# A Nanobody Against a Bacillota VOC Family Protein

A phenylalanine sits on a strand of the target, a VOC family protein from Bacillota, with leucine and isoleucine side chains nearby and a run of acidic residues following it along the chain. This part greasy, part charged surface is the site addressed by a 126-residue nanobody.

Target sequence: MGPIILVENLERSRDFYERILKQKVLIDFGVNISFEGGLAIHLSSHYDEVHLNKGVSSIIYGSNNAILSFETEELDEIYSDLKQLKVEFVHEIQEAPWGQRGITFYDPDNHVVTIGETMEIVIKHLYHQGLSIDEVVRKTAMPKAFVEETMQLLN

Starting nanobody: EVQLVESGGGVVQPGGSLRLSCAASGFDIGFAHLYWYRQAAGIERELIASINYGGDIAYVDSVKGRFTISRDNSENTMYLQMNSLRAEDTGLYYCAKPQPRIRPAGQPYGPPKFVWGQGTLVTVSS

Predicted structure:
Amino acid sequence: MGPIILVENLERSRDFYERILKQKVLIDFGVNISFEGGLAIHLSSHYDEVHLNKGVSSIIYGSNNAILSFETEELDEIYSDLKQLKVEFVHEIQEAPWGQRGITFYDPDNHVVTIGETMEIVIKHLYHQGLSIDEVVRKTAMPKAFVEETMQLLN
Amino acid sequence: EVQLVESGGGVVQPGGSLRLSCAASGFDIGFAHLYWYRQAAGIERELIASINYGGDIAYVDSVKGRFTISRDNSENTMYLQMNSLRAEDTGLYYCAKPQPRIRPAGQPYGPPKFVWGQGTLVTVSS
């Protein structure tokens, strides 16, 4: 599956996803840039001209009805970088009930982006807090085999 | 530009102590995972100690109780206090920082890439 998000300024959005969000450009088609992992950005005026044919003003940003979801092993460092760049946060670091910390913010065209810790990081942290394997499984709702494999790598 | 510079290595007798420093620039050490590795001649680099951004510390068994990792966020410097040094502790000591990476959720991660320092030599000999 390859989600395409529509953007008003291709260079601005490429800079955001490539430099700030550390995504690798797979192919640059000119008006469409695809990233490793399946995301693509597409110039909204071109997409309307070729596909939607409803006028660029019909393209609505900031609806909050779709989320681009990412993970990192270095959440605090990424958060510090984003804060220095003054991105518009929906929320700063928050911990979900299953123990995963994450941040949510807008891209330059007000698409919602979330970045959470990898579940391996969450499991390692809970283990260091003193939880047993069974307690980690209950807290995170992760498969027991995944939790056990993650704990084995800690050793 | 992220840089790590180790210092504090030297020649010491068995049973002696050394304190290594890892001065960091280009990032705030308080928000990063940081690692100490060592490399003896003819052997791959081995992890010996780590500290994460939450302050969780881990050691390999061979150094537990003898080595202490710490950091000073105001000086942006990580330390390794090495006590009760043995001949097998001889080697080149590196600090390392993983390069931050962001992946679409649910996609596998490949091996981490590190920024390394140049290393500082520790020689334990009588």

Numbering is sequential along each chain and follows no antibody scheme. All structures and binding effects here are computed, and would need confirming by experiment.

In the starting design, the binder's CDR3 runs along the target strand bearing that phenylalanine, Phe70, making backbone hydrogen bonds to its neighbors Ser69 and Glu71. CDR1 meets the target's acidic Glu74, Asp76 and Glu77, while CDR2 reaches its helical His125 and His128. Each variant is made from, and compared with, the best design so far, called the reference.

## CDR2 and the histidine helix

The first variant changes binder Gly54 to Leu, at a CDR2 position with no steady target contact. The predicted binding verdict is favorable, and this becomes the reference. Leu54 rests against target His125, while binder Tyr53 loses its hydrogen bond to target Arg101. The leucine probably helps by covering surface that glycine cannot reach.

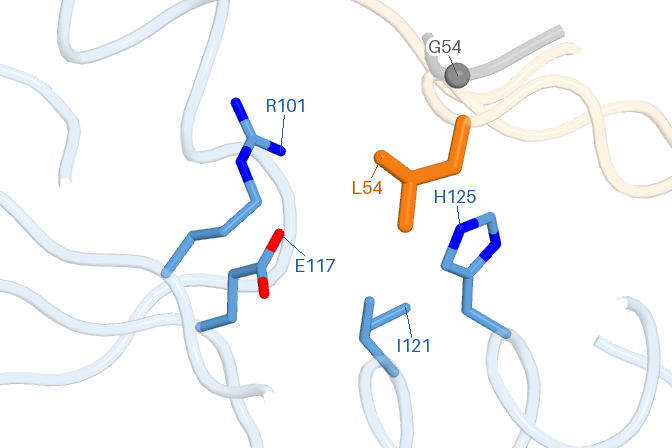
Gly54 to Leu near target Arg101, Glu117, Ile121 and His125, with the old side chain gray, the new one orange and target residues blue. These views use one predicted model apiece and draw its polar contacts as dashes; the text follows the consensus of the predictions, so the two can differ.

Binder Asp56, which hydrogen-bonds to target His125 and touches both it and His128, is changed to Ile. Modelled engagement is reduced relative to the reference, so Asp56 stays. The isoleucine holds only His128, though binder Tyr53 gains contact with target Ile121. A hydrocarbon side chain cannot hydrogen-bond to histidine, which may account for the cost.

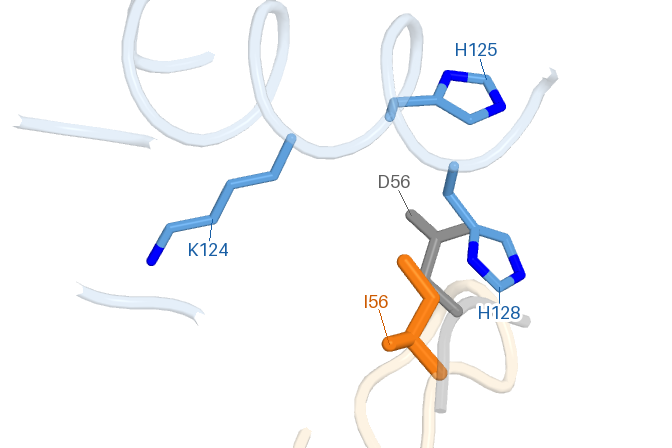
Asp56 to Ile, with target Lys124, His125 and His128.

## Along the strand edge

Two CDR3 changes come together, Ala105 to Pro and Tyr109 to Phe. The alanine pairs backbones with target Ser69 and lies against Ser69, Phe70 and Glu71; the tyrosine bonds to the backbone of target Thr72 and touches Glu73 and Thr118. The pair is predicted to hurt binding and is dropped. Both hydrogen bonds disappear, although Pro105 still touches Ser69 and Phe109 lies against Thr72, Glu73 and Thr118. Binder Phe31 and Tyr53 also lose contacts. Proline's lack of an amide hydrogen is a plausible cause, but this variant cannot separate the changes.

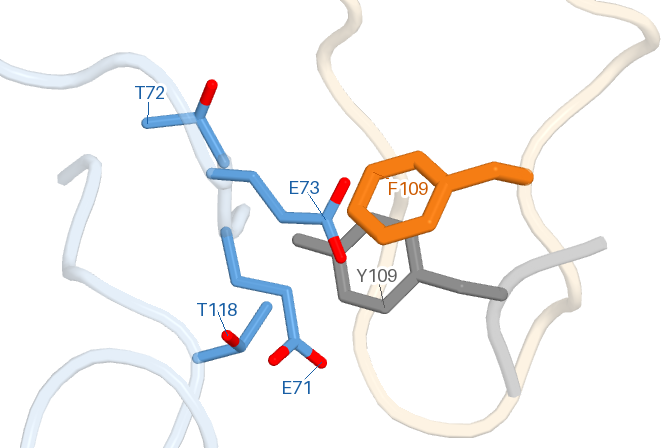
Tyr109 to Phe, with target Glu71, Thr72, Glu73 and Thr118.

The next variant combines binder Asp56 to Ile, at the target histidines, with Tyr109 to Phe, at the backbone of target Thr72. The computed hold is neither tighter nor looser, and the reference stands. Ile56 again keeps only His128, while Phe109 gives up its hydrogen bond and spreads over target Glu71, Thr72, Glu73 and Thr118. Since Ile56 alone is unfavorable, the ring's broader contact may be compensating.

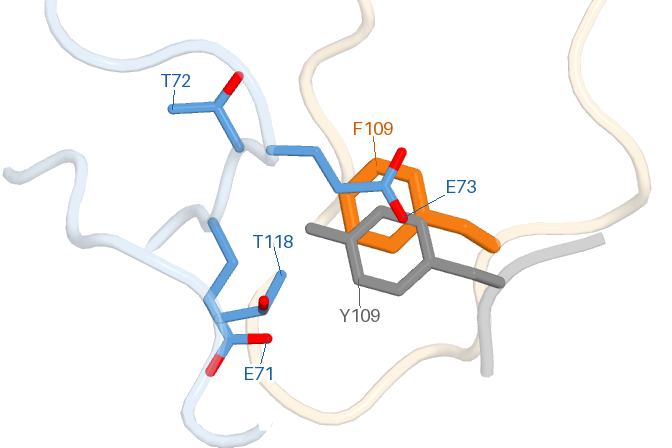
Tyr109 to Phe beside target Glu71, Thr72, Glu73 and Thr118.

## The hydrophobic cluster and its acidic border

Binder Ile102 is changed to His. This CDR3 isoleucine nestles among target Leu21, Lys22, Phe70, Ile78 and Ile115, its backbone bonded to Gln23. The predicted verdict is strongly unfavorable, and Ile102 stays. The variant cannot be placed reliably on the target, so its contacts are unknown. A polar ring presumably suits these largely nonpolar surroundings poorly.

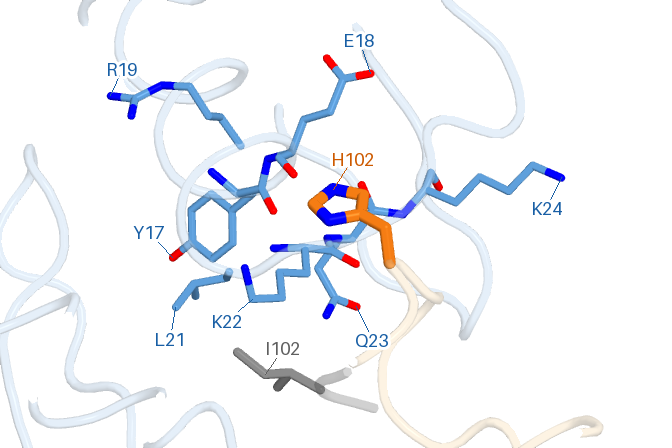
Ile102 to His, laid onto the reference pose, with target Leu21, Lys22, Gln23 and their neighbors.

Nearby, binder Pro100, which touches target Lys22, Glu74 and Glu77, is changed to Leu. Expected engagement is comparable to the reference, which is retained. Leucine exchanges Glu74 for target Ile78, and binder residues 31, 53 and 54 rearrange their contacts. The gains and losses appear to cancel.

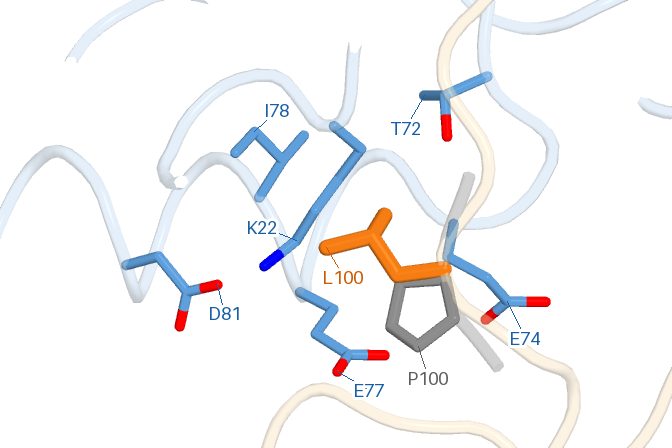
Pro100 to Leu, with target Lys22, Glu74, Glu77 and Ile78.

Consider binder Lys97 to Asn, at a CDR3 residue that forms a salt bridge with target Glu77. The change is predicted to hurt binding severely and is discarded. No dependable bound arrangement emerges. Asparagine is shorter and uncharged, so the likely loss is a positive charge that reaches the acidic patch.

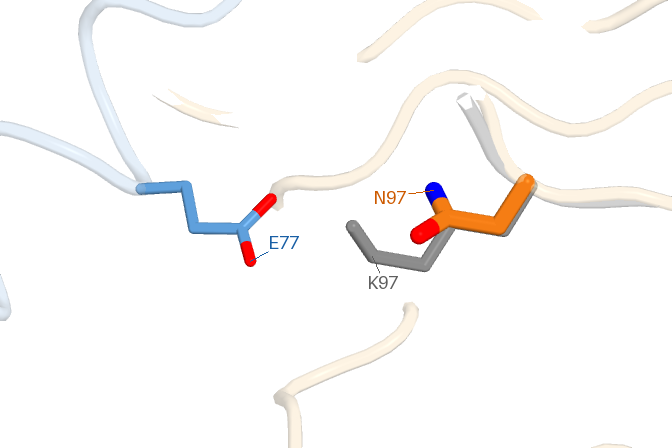
Lys97 to Asn, laid onto the reference pose, with target Glu77.

In CDR2, Tyr53 to Asn replaces a residue that lies against target Glu74 and Asp76 and hydrogen-bonds to Glu117. The modelled hold is about the same, and Tyr53 remains. Asn53 hydrogen-bonds to Asp76, while binder Pro100 slips off target Lys22. The new polar contact seemingly makes up for the ring.

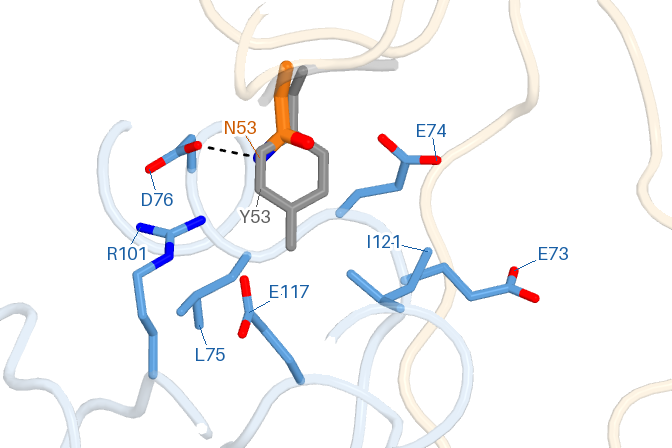
Tyr53 to Asn, with target Glu74, Asp76, Arg101 and Glu117.

Binder Pro104 to Leu and Phe114 to Leu are made together in CDR3. The proline touches target Gly37 and Phe70, whereas the phenylalanine has no lasting target contact. The predicted verdict is favorable, and both changes enter the reference. Leu104 lies against target Leu39 and Phe70, Leu114 remains out of steady contact, and binder Tyr53 gains target Ile121. Better nonpolar packing at 104 is a reasonable inference, but neither change is tested alone.

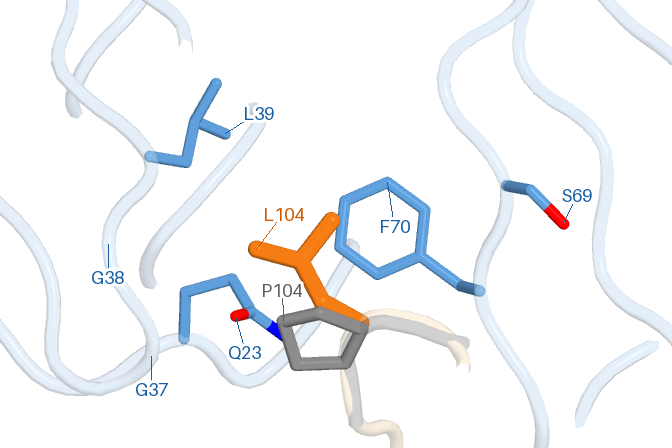
Pro104 to Leu, with target Gly37, Gly38, Leu39 and Phe70.

## The flanks of the site

Binder Tyr53 to Gly is paired with Tyr109 to Trp. Tyr53 now touches target Glu74, Asp76 and Ile121 and bonds to Glu117; Tyr109 bonds to the backbone of target Glu71 and touches Glu73 and Thr118. Computed engagement is comparable to the reference, and neither change is kept. Gly53 merely grazes Asp76, Trp109 covers Glu71, Glu73 and Thr118 without the hydrogen bond, and binder Leu104 loses target Leu39. The larger ring may offset the deleted one, or both positions may be tolerant.

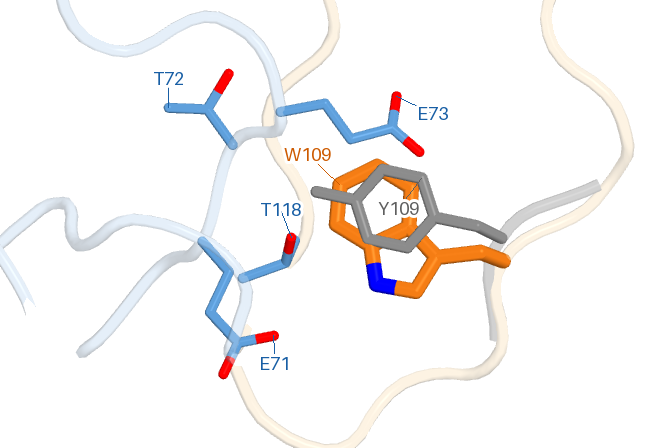
Tyr109 to Trp, with target Glu71, Thr72, Glu73 and Thr118.

Take binder Asn52 to Asp, at a CDR2 position without steady target contact. It is expected to hurt binding and is not kept. Asp52 makes no steady contact either, but others shift: binder His33 loses a hydrogen bond to target Glu74 and Tyr53 leaves that glutamate, while new hydrogen bonds form elsewhere. Repulsion from the acidic patch is possible, though the contacts do not settle the cause.

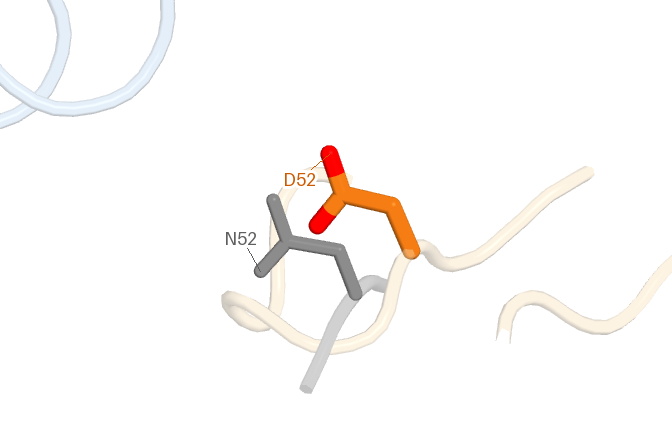
Asn52 to Asp, with no target residue close enough to be drawn.

In CDR1, Ala32 to Gly trims a residue that only brushes target Glu74 and Glu77. The predicted hold is neither tighter nor looser, and Ala32 stays. Glycine still brushes Glu74, and binder Tyr53 loses target Ile121. The methyl group appears to contribute little.

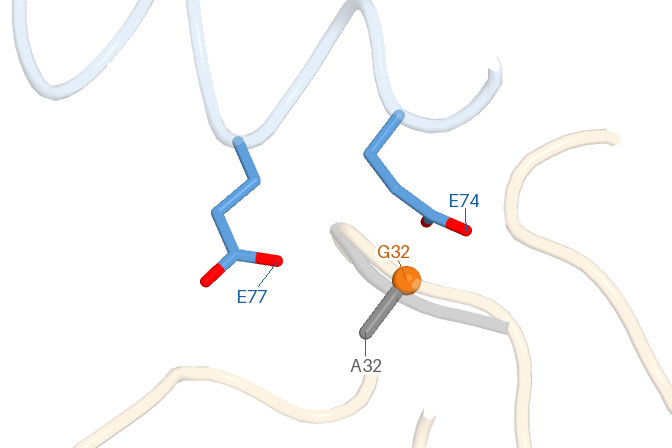
Ala32 to Gly, with target Glu74 and Glu77.

## CDR3 beside target Gly37 and Ser69

Binder Gln107, which lies against target Gly37 and hydrogen-bonds to its backbone, is changed to Arg. The computed verdict is unfavorable, and Gln107 is retained. Arginine keeps the bond but loses the packing, and binder Tyr53 and Leu54 lose target Ile121 and Arg101, respectively. The longer, charged side chain may fit this loop less closely.

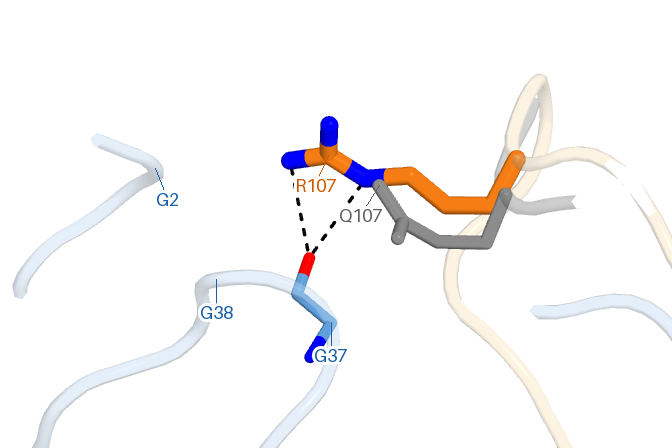
Gln107 to Arg, with target Gly2, Gly37 and Gly38.

Binder Ala105 to Pro is now made alone, where the alanine touches target Ser69 and pairs with its backbone. Modelled engagement is greatly reduced relative to the reference, which stands. Proline keeps the touch but cannot donate the hydrogen bond, and neighboring Leu104 shifts from target Leu39 to Gly37. Broken strand pairing would fit both proline variants, though it does not explain why the penalty is larger here.

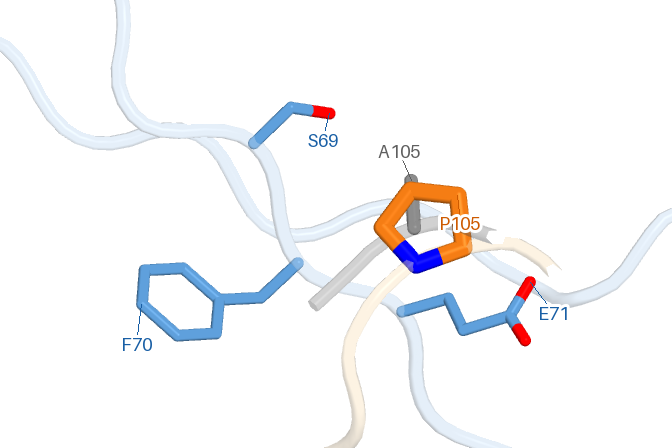
Ala105 to Pro, with target Ser69, Phe70 and Glu71.

The same alanine, paired with target Ser69, is next changed to Asn. This is predicted to hurt binding, so Ala105 stays. Asparagine preserves the backbone bond and adds a side-chain bond to Ser69, while binder His33 loses a hydrogen bond to target Glu74. The local contacts do not explain the decline; a larger polar group may be costly to fit against the strand.

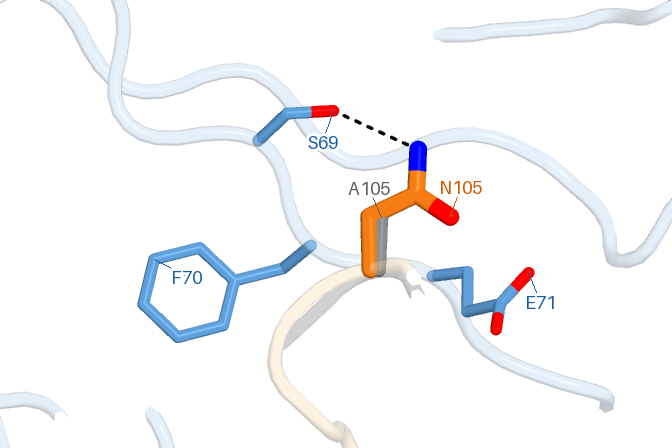
Ala105 to Asn, with target Ser69, Phe70 and Glu71.

## CDR1 and the acidic helix

Binder Phe31 to Leu replaces a ring that rests on target Asp76, Glu77 and Ser80. The predicted hold is tighter, and the variant becomes the reference. Leu31 keeps Asp76 and Glu77, gives up Ser80 and pairs its backbone with that of Glu77. The smaller side chain may seat the loop better, although the same bond appears in some designs with Phe31 and is unlikely to be the whole explanation.

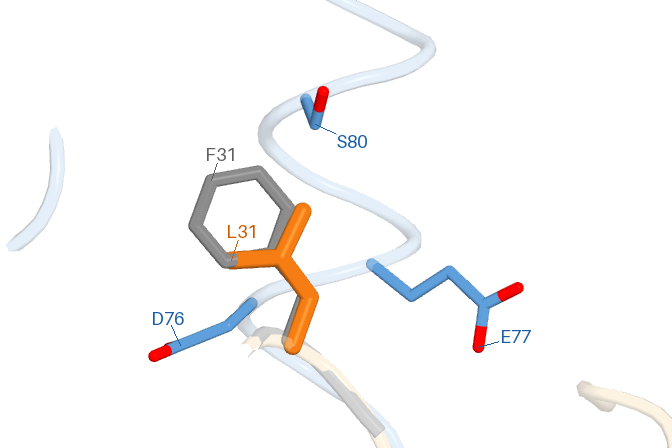
Phe31 to Leu, with target Asp76, Glu77 and Ser80.

## The interface as a whole

The best design carries Phe31 to Leu, Gly54 to Leu, Pro104 to Leu and Phe114 to Leu. It is predicted to bind far better than the starting nanobody, and its interface is modelled with confidence.

Final nanobody: EVQLVESGGGVVQPGGSLRLSCAASGFDIGLAHLYWYRQAAGIERELIASINYLGDIAYVDSVKGRFTISRDNSENTMYLQMNSLRAEDTGLYYCAKPQPRIRLAGQPYGPPKLVWGQGTLVTVSS

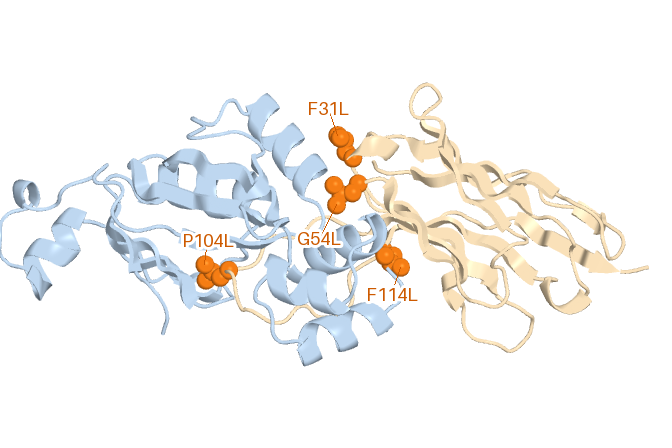
The whole final complex, with the target pale blue, the binder pale orange and the side chains that differ from the start as orange spheres.

The predictions favor a binder anchored through CDR3, with aliphatic Ile102 in the cluster around target Phe70, positively charged Lys97 at target Glu77, and small Ala105 offering its backbone amide to target Ser69. Around these they favor leucine at binder position 31, on the acidic helix, and at 54, against target His125. Leucines at 104 and 114 are supported only as a pair.

Binder positions 32, 53 and 100 accept the replacements tried without predicted gain, and 109 appears to accept other aromatic rings, though these and Gly53 are seen only in combinations. Asp56 and Gln107 are preferred to the single changes made there. The predictions argue most strongly against histidine at 102, losing the lysine at 97 and proline at 105, and also against asparagine at 105 and an added negative charge at 52.